A glutamate on an acidic helix, surrounded by side chains from the starting nanobody, stood at the center of this site on dynein light chain. All structures and outcomes described here were computed from models of the interface, and none was measured.

Target sequence: MDTKDAPTSGTPSDVGVTTATPPKATIKNVDMSEEMQQESIEIAIKAMEQFQIEKDIAAHCKREFDKKYGPTWHVVVGKNFGSYVTHETKHFIYFYVGPLALLIWKS

Starting nanobody: QVQLVESGGGLVQAGGSLRLSCAASGATSSLVASTWFRQAPGKEREFVAAVIGSGGSTTYLPSVKGRFTISRDNAKNTVYLQMSSLKPEDTAVYYCGGLFRSYDNPGDYDYYWGQGTQVTVSS

This is the structural model for those sequences.
Amino acid sequence: MDTKDAPTSGTPSDVGVTTATPPKATIKNVDMSEEMQQESIEIAIKAMEQFQIEKDIAAHCKREFDKKYGPTWHVVVGKNFGSYVTHETKHFIYFYVGPLALLIWKS
Amino acid sequence: QVQLVESGGGLVQAGGSLRLSCAASGATSSLVASTWFRQAPGKEREFVAAVIGSGGSTTYLPSVKGRFTISRDNAKNTVYLQMSSLKPEDTAVYYCGGLFRSYDNPGDYDYYWGQGTQVTVSS
């Protein structure tokens, strides 16, 4: 019987259960410094570790960006959406963490 | 591929200190960000600390701020979590996560988790 999928009782800490499947962050479109890009990804991962609902993930990311970089940031989180936005120069990123898309911008 | 290995866990008395290490092997690029999480049995996984970017920006869980210090040695691709004034409620498995630039696609990043290291704080 294969148990590699199983975040079962017998495999507590090394199974993807504790961290989910290791995420890959893929940047689809960006106008943002590299350091801010890295911050976007880390903030997203932190939010996804704390919240399961896309709206709550988006809210957390927005608040973190407003706090760190000043208002006013906007965030959309989902798996399948279209978007068209106007943003401040150097303040836009569209990326995936695993299957989840995140759009973060300032205007 | 990249493997993150945590070490430095163990049993320690309340008020004591431990230094956790997270060493990356197999990386073709530098570690650009790192995060520590912890999970006690039967509890939710909890963010502990992160260090991001070349400027070394750090963020901490409020309950560990002032007691824990995250740091990074880019030459060794290693992240440290210095823990002091440890309390029984700090008992958990500590996991290291690391963000690396993807070798194959410059616009992508890969995030890896380690296996965890046990920290047990006795009263």
């Amino acid at each position: 019987m294969d148990t590699k999928d199983a975040p079962t009782s017998g495999t507590p800490s090394d199974v993807g259960v504790t961290t989910a499947t290791p995420p890959k962050a893929t940047i689809k479109n960006v106008d943002m410094s590299e350091e801010m890009q890295q911050e976007s990804i880390e903030i997203a991962i932190k939010a996804m570790e704390q919240f399961q609902i896309e709206k709550d993930i988006a809210a957390h990311c927005k608040r973190e960006f407003d706090k760190k970089y000043g208002p006013t940031w906007h965030v959309v989180v989902g798996k399948n959406f279209g978007s068209y936005v106007t943003h401040e120069t150097k303040h836009f990123i569209y990326f995936y963490v695993g299957p989840l898309a995140l759009l973060i911008w300032k205007s | 591929q990249v493997q993150l290995v945590e070490s430095g866990g163990g049993l320690v008395q309340a008020g004591g200190s431990l230094r956790l290490s997270c060493a990356a092997s197999g990386a073709t690029s530098s570690l650009v960000a790192s995060t520590w999480f912890r999970q006690a049995p039967g509890k939710e996984r909890e963010f502990v600390a992160a260090v991001i970017g070349s400027g070394g920006s750090t963020t901490y869980l409020p309950s560990v701020k002032g007691r824990f210090t995250i740091s990074r040695d880019n030459a060794k691709n290693t992240v440290y979590l210095q823990m002091s004034s440890l309390k029984p409620e700090d008992t958990a498995v500590y996991y290291c996560g690391g963000l690396f630039r993807s070798y194959d696609n410059p616009g992508d990043y890969d995030y890896y988790w380690g296996q965890g290291t046990q920290v047990t704080v006795s009263s």

Numbering runs sequentially along each chain rather than by an antibody scheme, and residues belong to the binder unless marked as the target's. The central glutamate, target Glu42, touched Ala33 and Thr35 of CDR1 and Ile52 of CDR2. CDR3 made backbone hydrogen bonds along a neighboring target strand, and framework Arg45 paired with target Glu49. This nanobody was the first working design.

In trial 1, once Gly55 to Arg was introduced in CDR2, the binder was predicted to be neither tighter nor weaker. The glycine had only grazed target Glu35, whereas the arginine formed a salt bridge with it. The pose shifted and contacts appeared along CDR3, but these gains did not add up to an advantage, and the replacement was dropped.

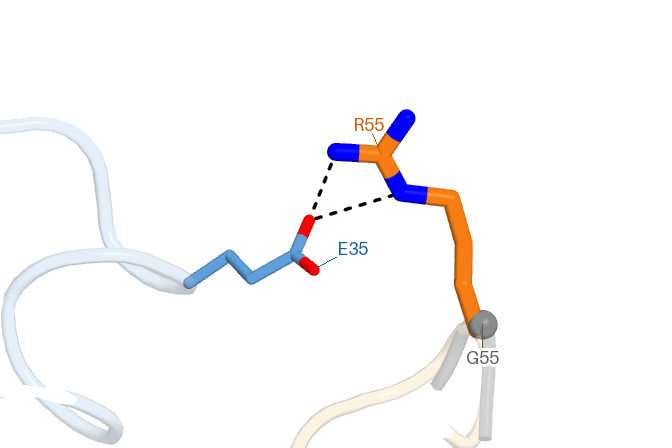
Gly55 to Arg beside target Glu35, with the old binder laid onto the new pose, the old side chain in gray, the new one in orange and target residues in blue. Each close-up shows one of several predicted models, with close polar atoms joined by dashes; the discussion ignores those that don't recur across predictions.

When trial 2 put Gly53 to Pro in CDR2 and Tyr111 to Ser in CDR3, predicted affinity fell sharply, and no reliable pose emerged. Gly53 had brushed target Gln38, while Tyr111 had packed against target Ile45 and made a backbone hydrogen bond to target Pro23. Proline restricts a loop and serine offers little packing surface, so either could have been responsible. Neither was kept.

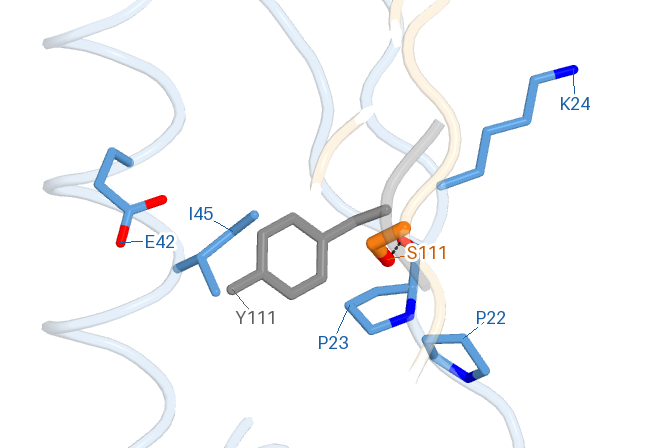
Tyr111 to Ser, with target Pro22, Pro23, Lys24, Glu42 and Ile45.

Trial 3 combined Ala33 to Val in CDR1 with Arg101 to Tyr in CDR3, and modelled binding deteriorated severely. The variant could not be placed with confidence. A branched valine may have crowded target Glu42, where the alanine had rested, and tyrosine could not reproduce the arginine's salt bridge to target Glu34. The pair was discarded without their effects being separated.

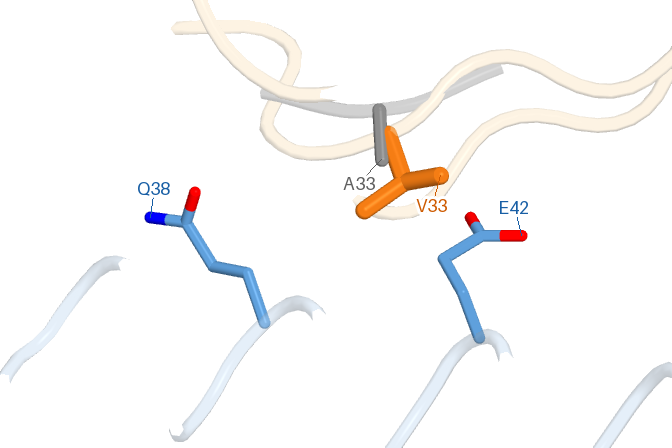
Ala33 to Val near target Gln38 and Glu42, with the variant laid onto the earlier pose.

Once trial 4 introduced Gly107 to Asn in CDR3, the nanobody became a tighter binder in the prediction. The glycine had scarcely reached target Ile27, but the asparagine packed against it and made a backbone hydrogen bond with it. Next door, Asp108 gained a salt bridge to target Lys24 and a hydrogen bond to target Thr26. Replacing a flexible glycine probably helped settle the loop along the strand. This variant became the working design.

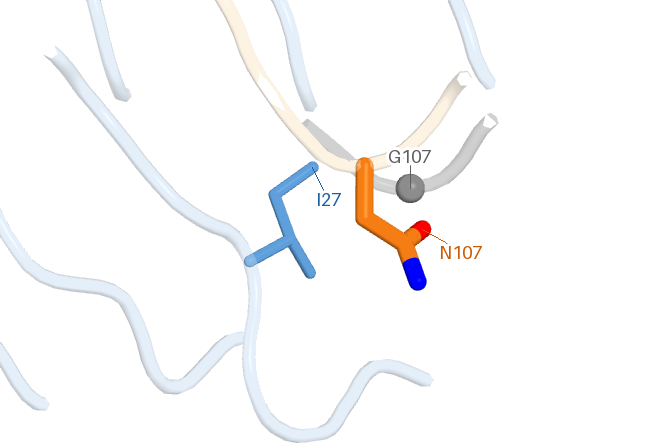
Gly107 to Asn beside target Ile27.

When trial 5 put Gly55 to Arg into this new background, predicted affinity held. The glycine had no consistent target contact, and the arginine again paired with target Glu35, while framework Trp113 picked up packing against target Glu49. An exposed salt bridge may barely repay the cost of pulling its charges out of water, which would fit both attempts. Gly55 stayed.

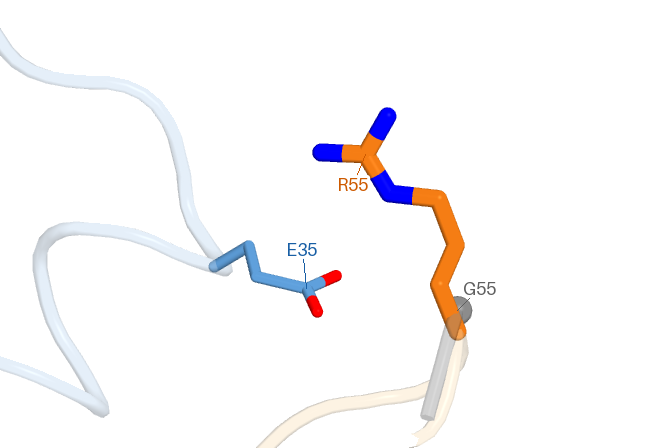
Gly55 to Arg and target Glu35.

For trial 6, Ile52 to Phe together with the reversal Asn107 to Gly, computed binding deteriorated. Phenylalanine kept the isoleucine's contacts with target Glu39 and Glu42 but lost target Gln38. Glycine retained the backbone hydrogen bond to target Ile27 without packing against it. Giving up the asparagine may have accounted for the decline, so the aromatic ring could not be judged alone. The working design was unchanged.

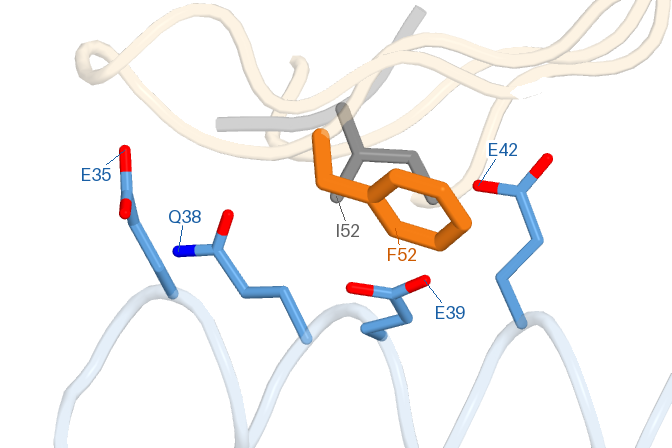
Ile52 to Phe, with target Glu35, Gln38, Glu39 and Glu42.

With Tyr109 to Met introduced in trial 7, the binder was predicted to be far weaker and had no dependable pose. This CDR3 tyrosine had packed against target Ile27, Gln38 and Ile41 while its backbone bonded to target Ala25. Methionine is also hydrophobic, so the result suggested that the broad, rigid ring mattered for bridging strand and helix. The tyrosine was retained.

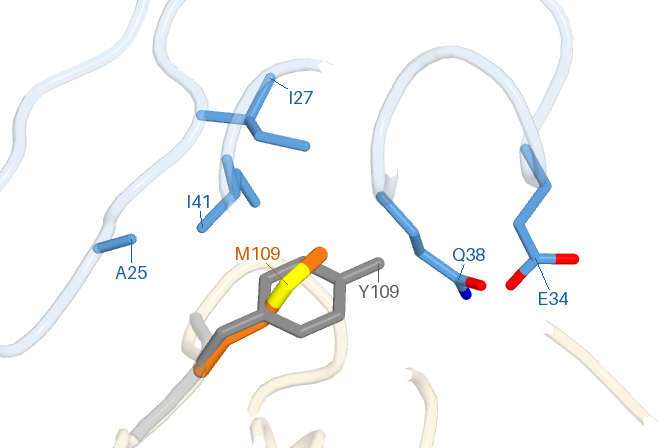
Tyr109 to Met, laid onto the earlier pose, among target Ala25, Ile27, Glu34, Gln38 and Ile41.

When trial 8 put Leu99 to Ile and Tyr111 to Arg into CDR3, expected affinity dropped steeply, leaving the pose uncertain. Leu99 had packed on target Ile41, and Tyr111 on target Pro23 and Ile45. Isoleucine branches closer to the backbone than leucine, and arginine exchanges an aromatic ring for a bulky charged tip. Either might have disturbed the packing, and both were set aside.

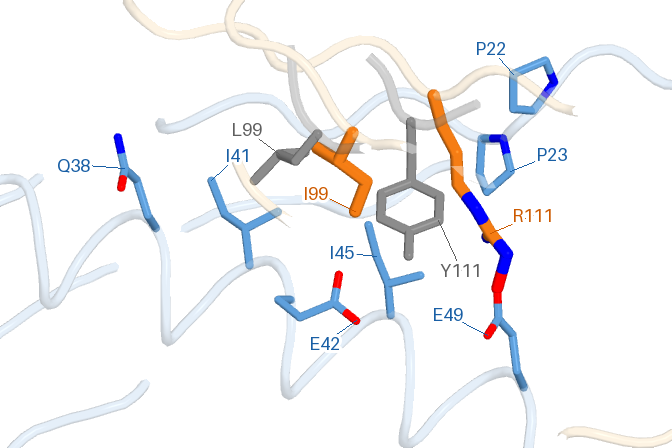
Tyr111 to Arg and Leu99 to Ile, with target Pro23, Ile41, Glu42 and Ile45 among the surrounding residues.

Trial 9 paired Asn107 to Ser with Tyr109 to Asn, and predicted binding deteriorated greatly. No trustworthy complex was obtained. Both original residues had touched target Ile27, and a small polar asparagine was probably a poor substitute for the ring against target Ile41. That agreed with trial 7, although the serine's share was unknown. Neither replacement went forward.

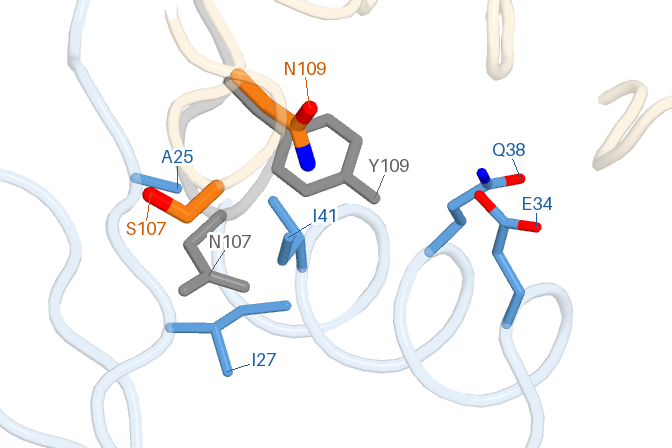
Tyr109 to Asn and Asn107 to Ser, laid onto the earlier pose near target Ala25, Ile27, Gln38 and Ile41.

Once Leu99 to Tyr was introduced in trial 10, the nanobody became a weaker binder in the model. In place of the leucine's contact with target Ile41, the tyrosine packed on target Pro22, Pro23 and Ile45 and hydrogen-bonded to the backbone of that Pro23. These contacts belonged to a different pose, suggesting that the ring did not fit the leucine's space. Leu99 remained.

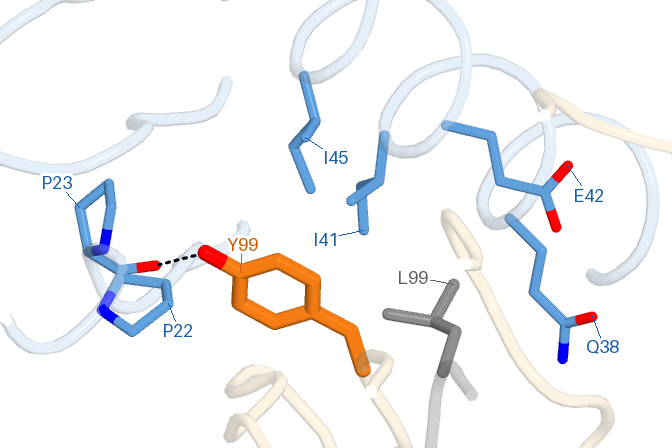
Leu99 to Tyr, with target Pro22, Pro23, Gln38, Ile41, Glu42 and Ile45.

When trial 11 put Ile52 to Glu into CDR2, computed affinity fell a long way, and the binder's position became unreliable. The isoleucine had lain against target Gln38, Glu39 and Glu42. A carboxylate there would have faced the target's own negative charges, making repulsion the likely explanation. The replacement was rejected.

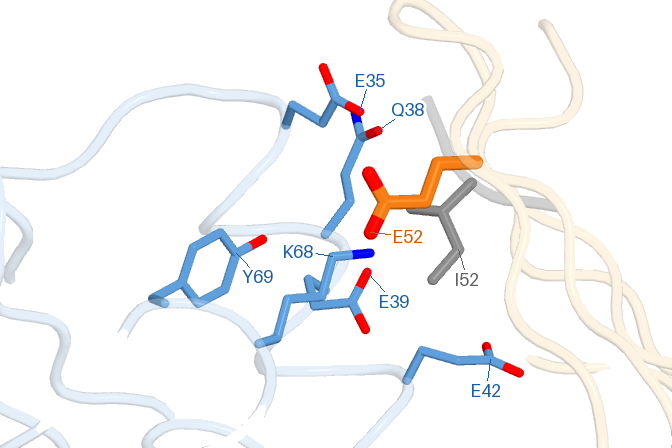
Ile52 to Glu, laid onto the earlier pose, near target Glu35, Gln38, Glu39, Glu42 and Lys68.

In trial 12, with Tyr109 to Ile and Tyr111 to His, modelled binding deteriorated drastically and no convincing pose was found. The tyrosines had covered target Ile27, Ile41 and Ile45 between them, and the smaller replacements presumably covered less. The histidine's effect was not isolated, but every variant lacking Tyr109 had now fared very poorly. The working design stood.

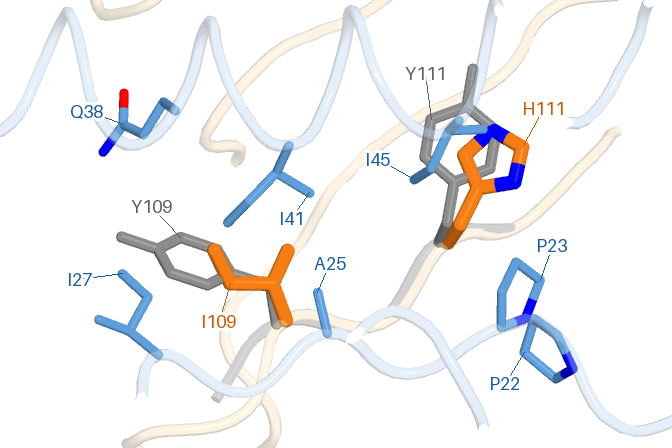
Tyr109 to Ile and Tyr111 to His, laid onto the earlier pose, with target residues including Pro23, Ile27, Ile41 and Ile45.

Once trial 13 introduced Asp110 to Tyr and Tyr111 to Lys in CDR3, the binder was predicted to be tighter. Tyr110 packed against target Lys24 in place of the aspartate's salt bridge. Lys111 preserved the backbone bond to target Pro23 and the packing on target Pro23 and Ile45, and added a salt bridge to target Glu42. Ala33 and Leu99 also gained packing on that glutamate, though Thr35 lost its hydrogen bond to it and Tyr109 lost contact with target Gln38.

Lysine's hydrocarbon stem and charged tip seemed suited to a spot where nonpolar surface adjoined an acid. Arginine had fared differently in trial 8, but with a different accompanying replacement, so charge alone could not be credited. Tyr110 and Lys111 entered the working design together.

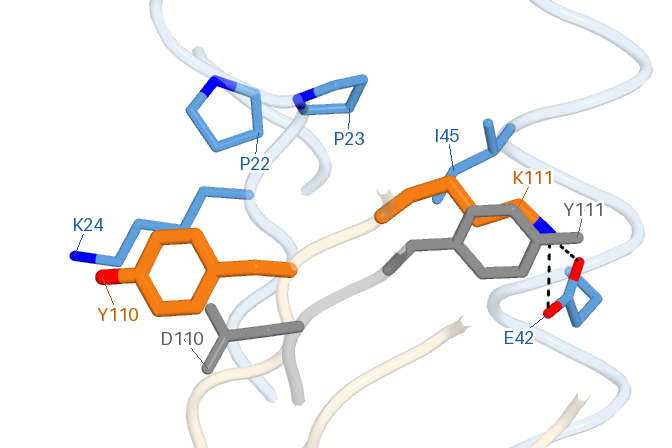
Tyr111 to Lys and Asp110 to Tyr, with target Pro22, Pro23, Lys24, Glu42 and Ile45.

When trial 14 put Ala33 to Ser and Ile52 to Arg into the binder, predicted affinity rose. The pose shifted, and where the alanine had simply packed on target Glu42, the serine hydrogen-bonded to it and touched target Gln38. The isoleucine had by then been resting on target Glu35, Gln38 and Glu39. Arginine packed along target Gln38, Glu39 and Glu42 and formed salt bridges with the latter two, despite lying near the positive charge of target Lys68. A favorable charge match fitted the opposite result with glutamate in trial 11, though the serine may also have contributed. Both were carried forward.

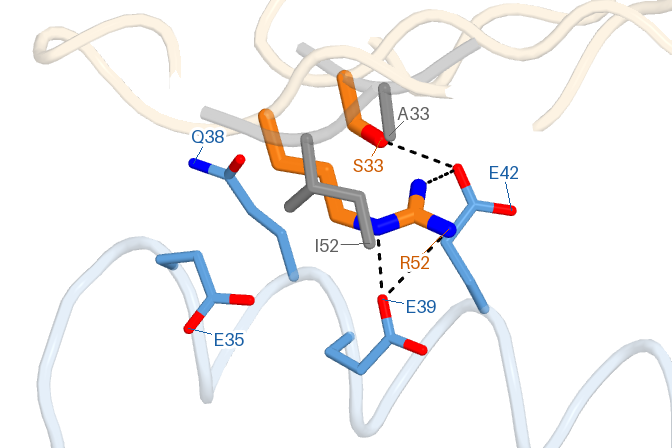
Ile52 to Arg and Ala33 to Ser, with target Glu35, Gln38, Glu39 and Glu42.

For Asp108 to Glu in trial 15, computed binding deteriorated. The glutamate kept the packing and salt bridge with target Lys24 but lost the hydrogen bond to target Thr26. As the pose shifted, Gly53 lost its backbone hydrogen bond to target Gln38, and new contacts from Asn107 and Tyr109 did not compensate. The shorter aspartate apparently had the better reach for this strand, and it was kept.

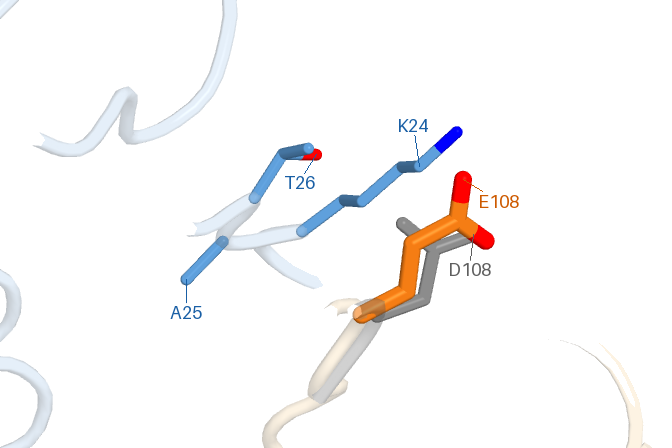
Asp108 to Glu beside target Lys24, Ala25 and Thr26.

Once Ser33 to Tyr was introduced in trial 16, the nanobody was expected to bind more weakly. The tyrosine hydrogen-bonded to target Glu39 and packed on target Glu42, giving up the serine's hydrogen bond there. Arg52 traded its salt bridge with target Glu42 for one with target Glu35, and Gly53 lost its bond to target Gln38. The large ring seemed to have displaced its neighbors, so Ser33 stayed.

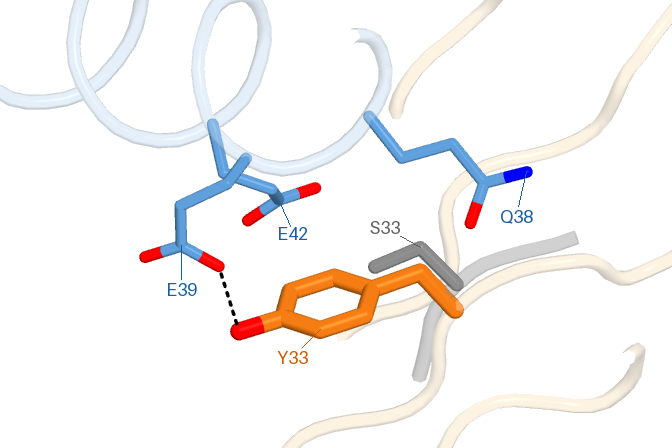
Ser33 to Tyr, with target Gln38, Glu39 and Glu42.

The best design overall came from trial 14 and carried Ala33 to Ser, Ile52 to Arg, Gly107 to Asn, Asp110 to Tyr and Tyr111 to Lys. It was predicted to bind far better than the starting nanobody, with a confidently modelled interface.

Final sequence: QVQLVESGGGLVQAGGSLRLSCAASGATSSLVSSTWFRQAPGKEREFVAAVRGSGGSTTYLPSVKGRFTISRDNAKNTVYLQMSSLKPEDTAVYYCGGLFRSYDNPNDYYKYWGQGTQVTVSS

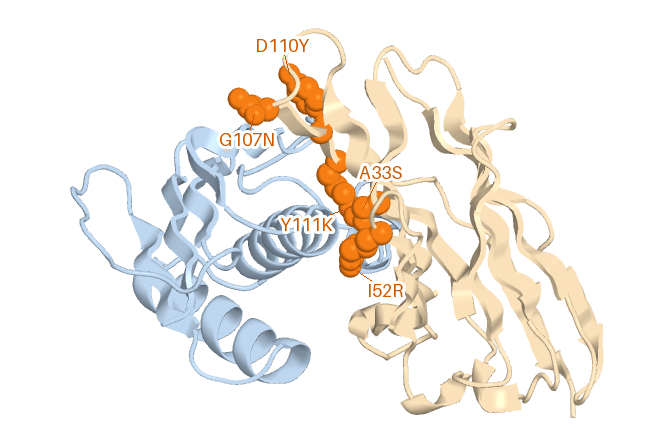
The whole final complex, with the target in pale blue, the binder in pale orange and side chains that differ from the start as orange spheres.

Taken together, the predictions favored a binder that met the acidic helix with positive charges and hydrogen-bond donors while pairing CDR3 with the adjacent strand. Around target Glu42, they favored a small serine at 33, arginine at 52 and lysine at 111, the last accompanied by tyrosine at 110. Along the strand they favored asparagine at 107 and the short aspartate at 108, facing target Lys24 and Thr26. The nonpolar patch at target Ile27 and Ile41 was best served by tyrosine at 109 and leucine at 99. They argued against an acid at 52, a large ring at 33 or 99, a longer acid at 108 and loss of the ring at 109, and showed no benefit from an extra salt bridge at 55.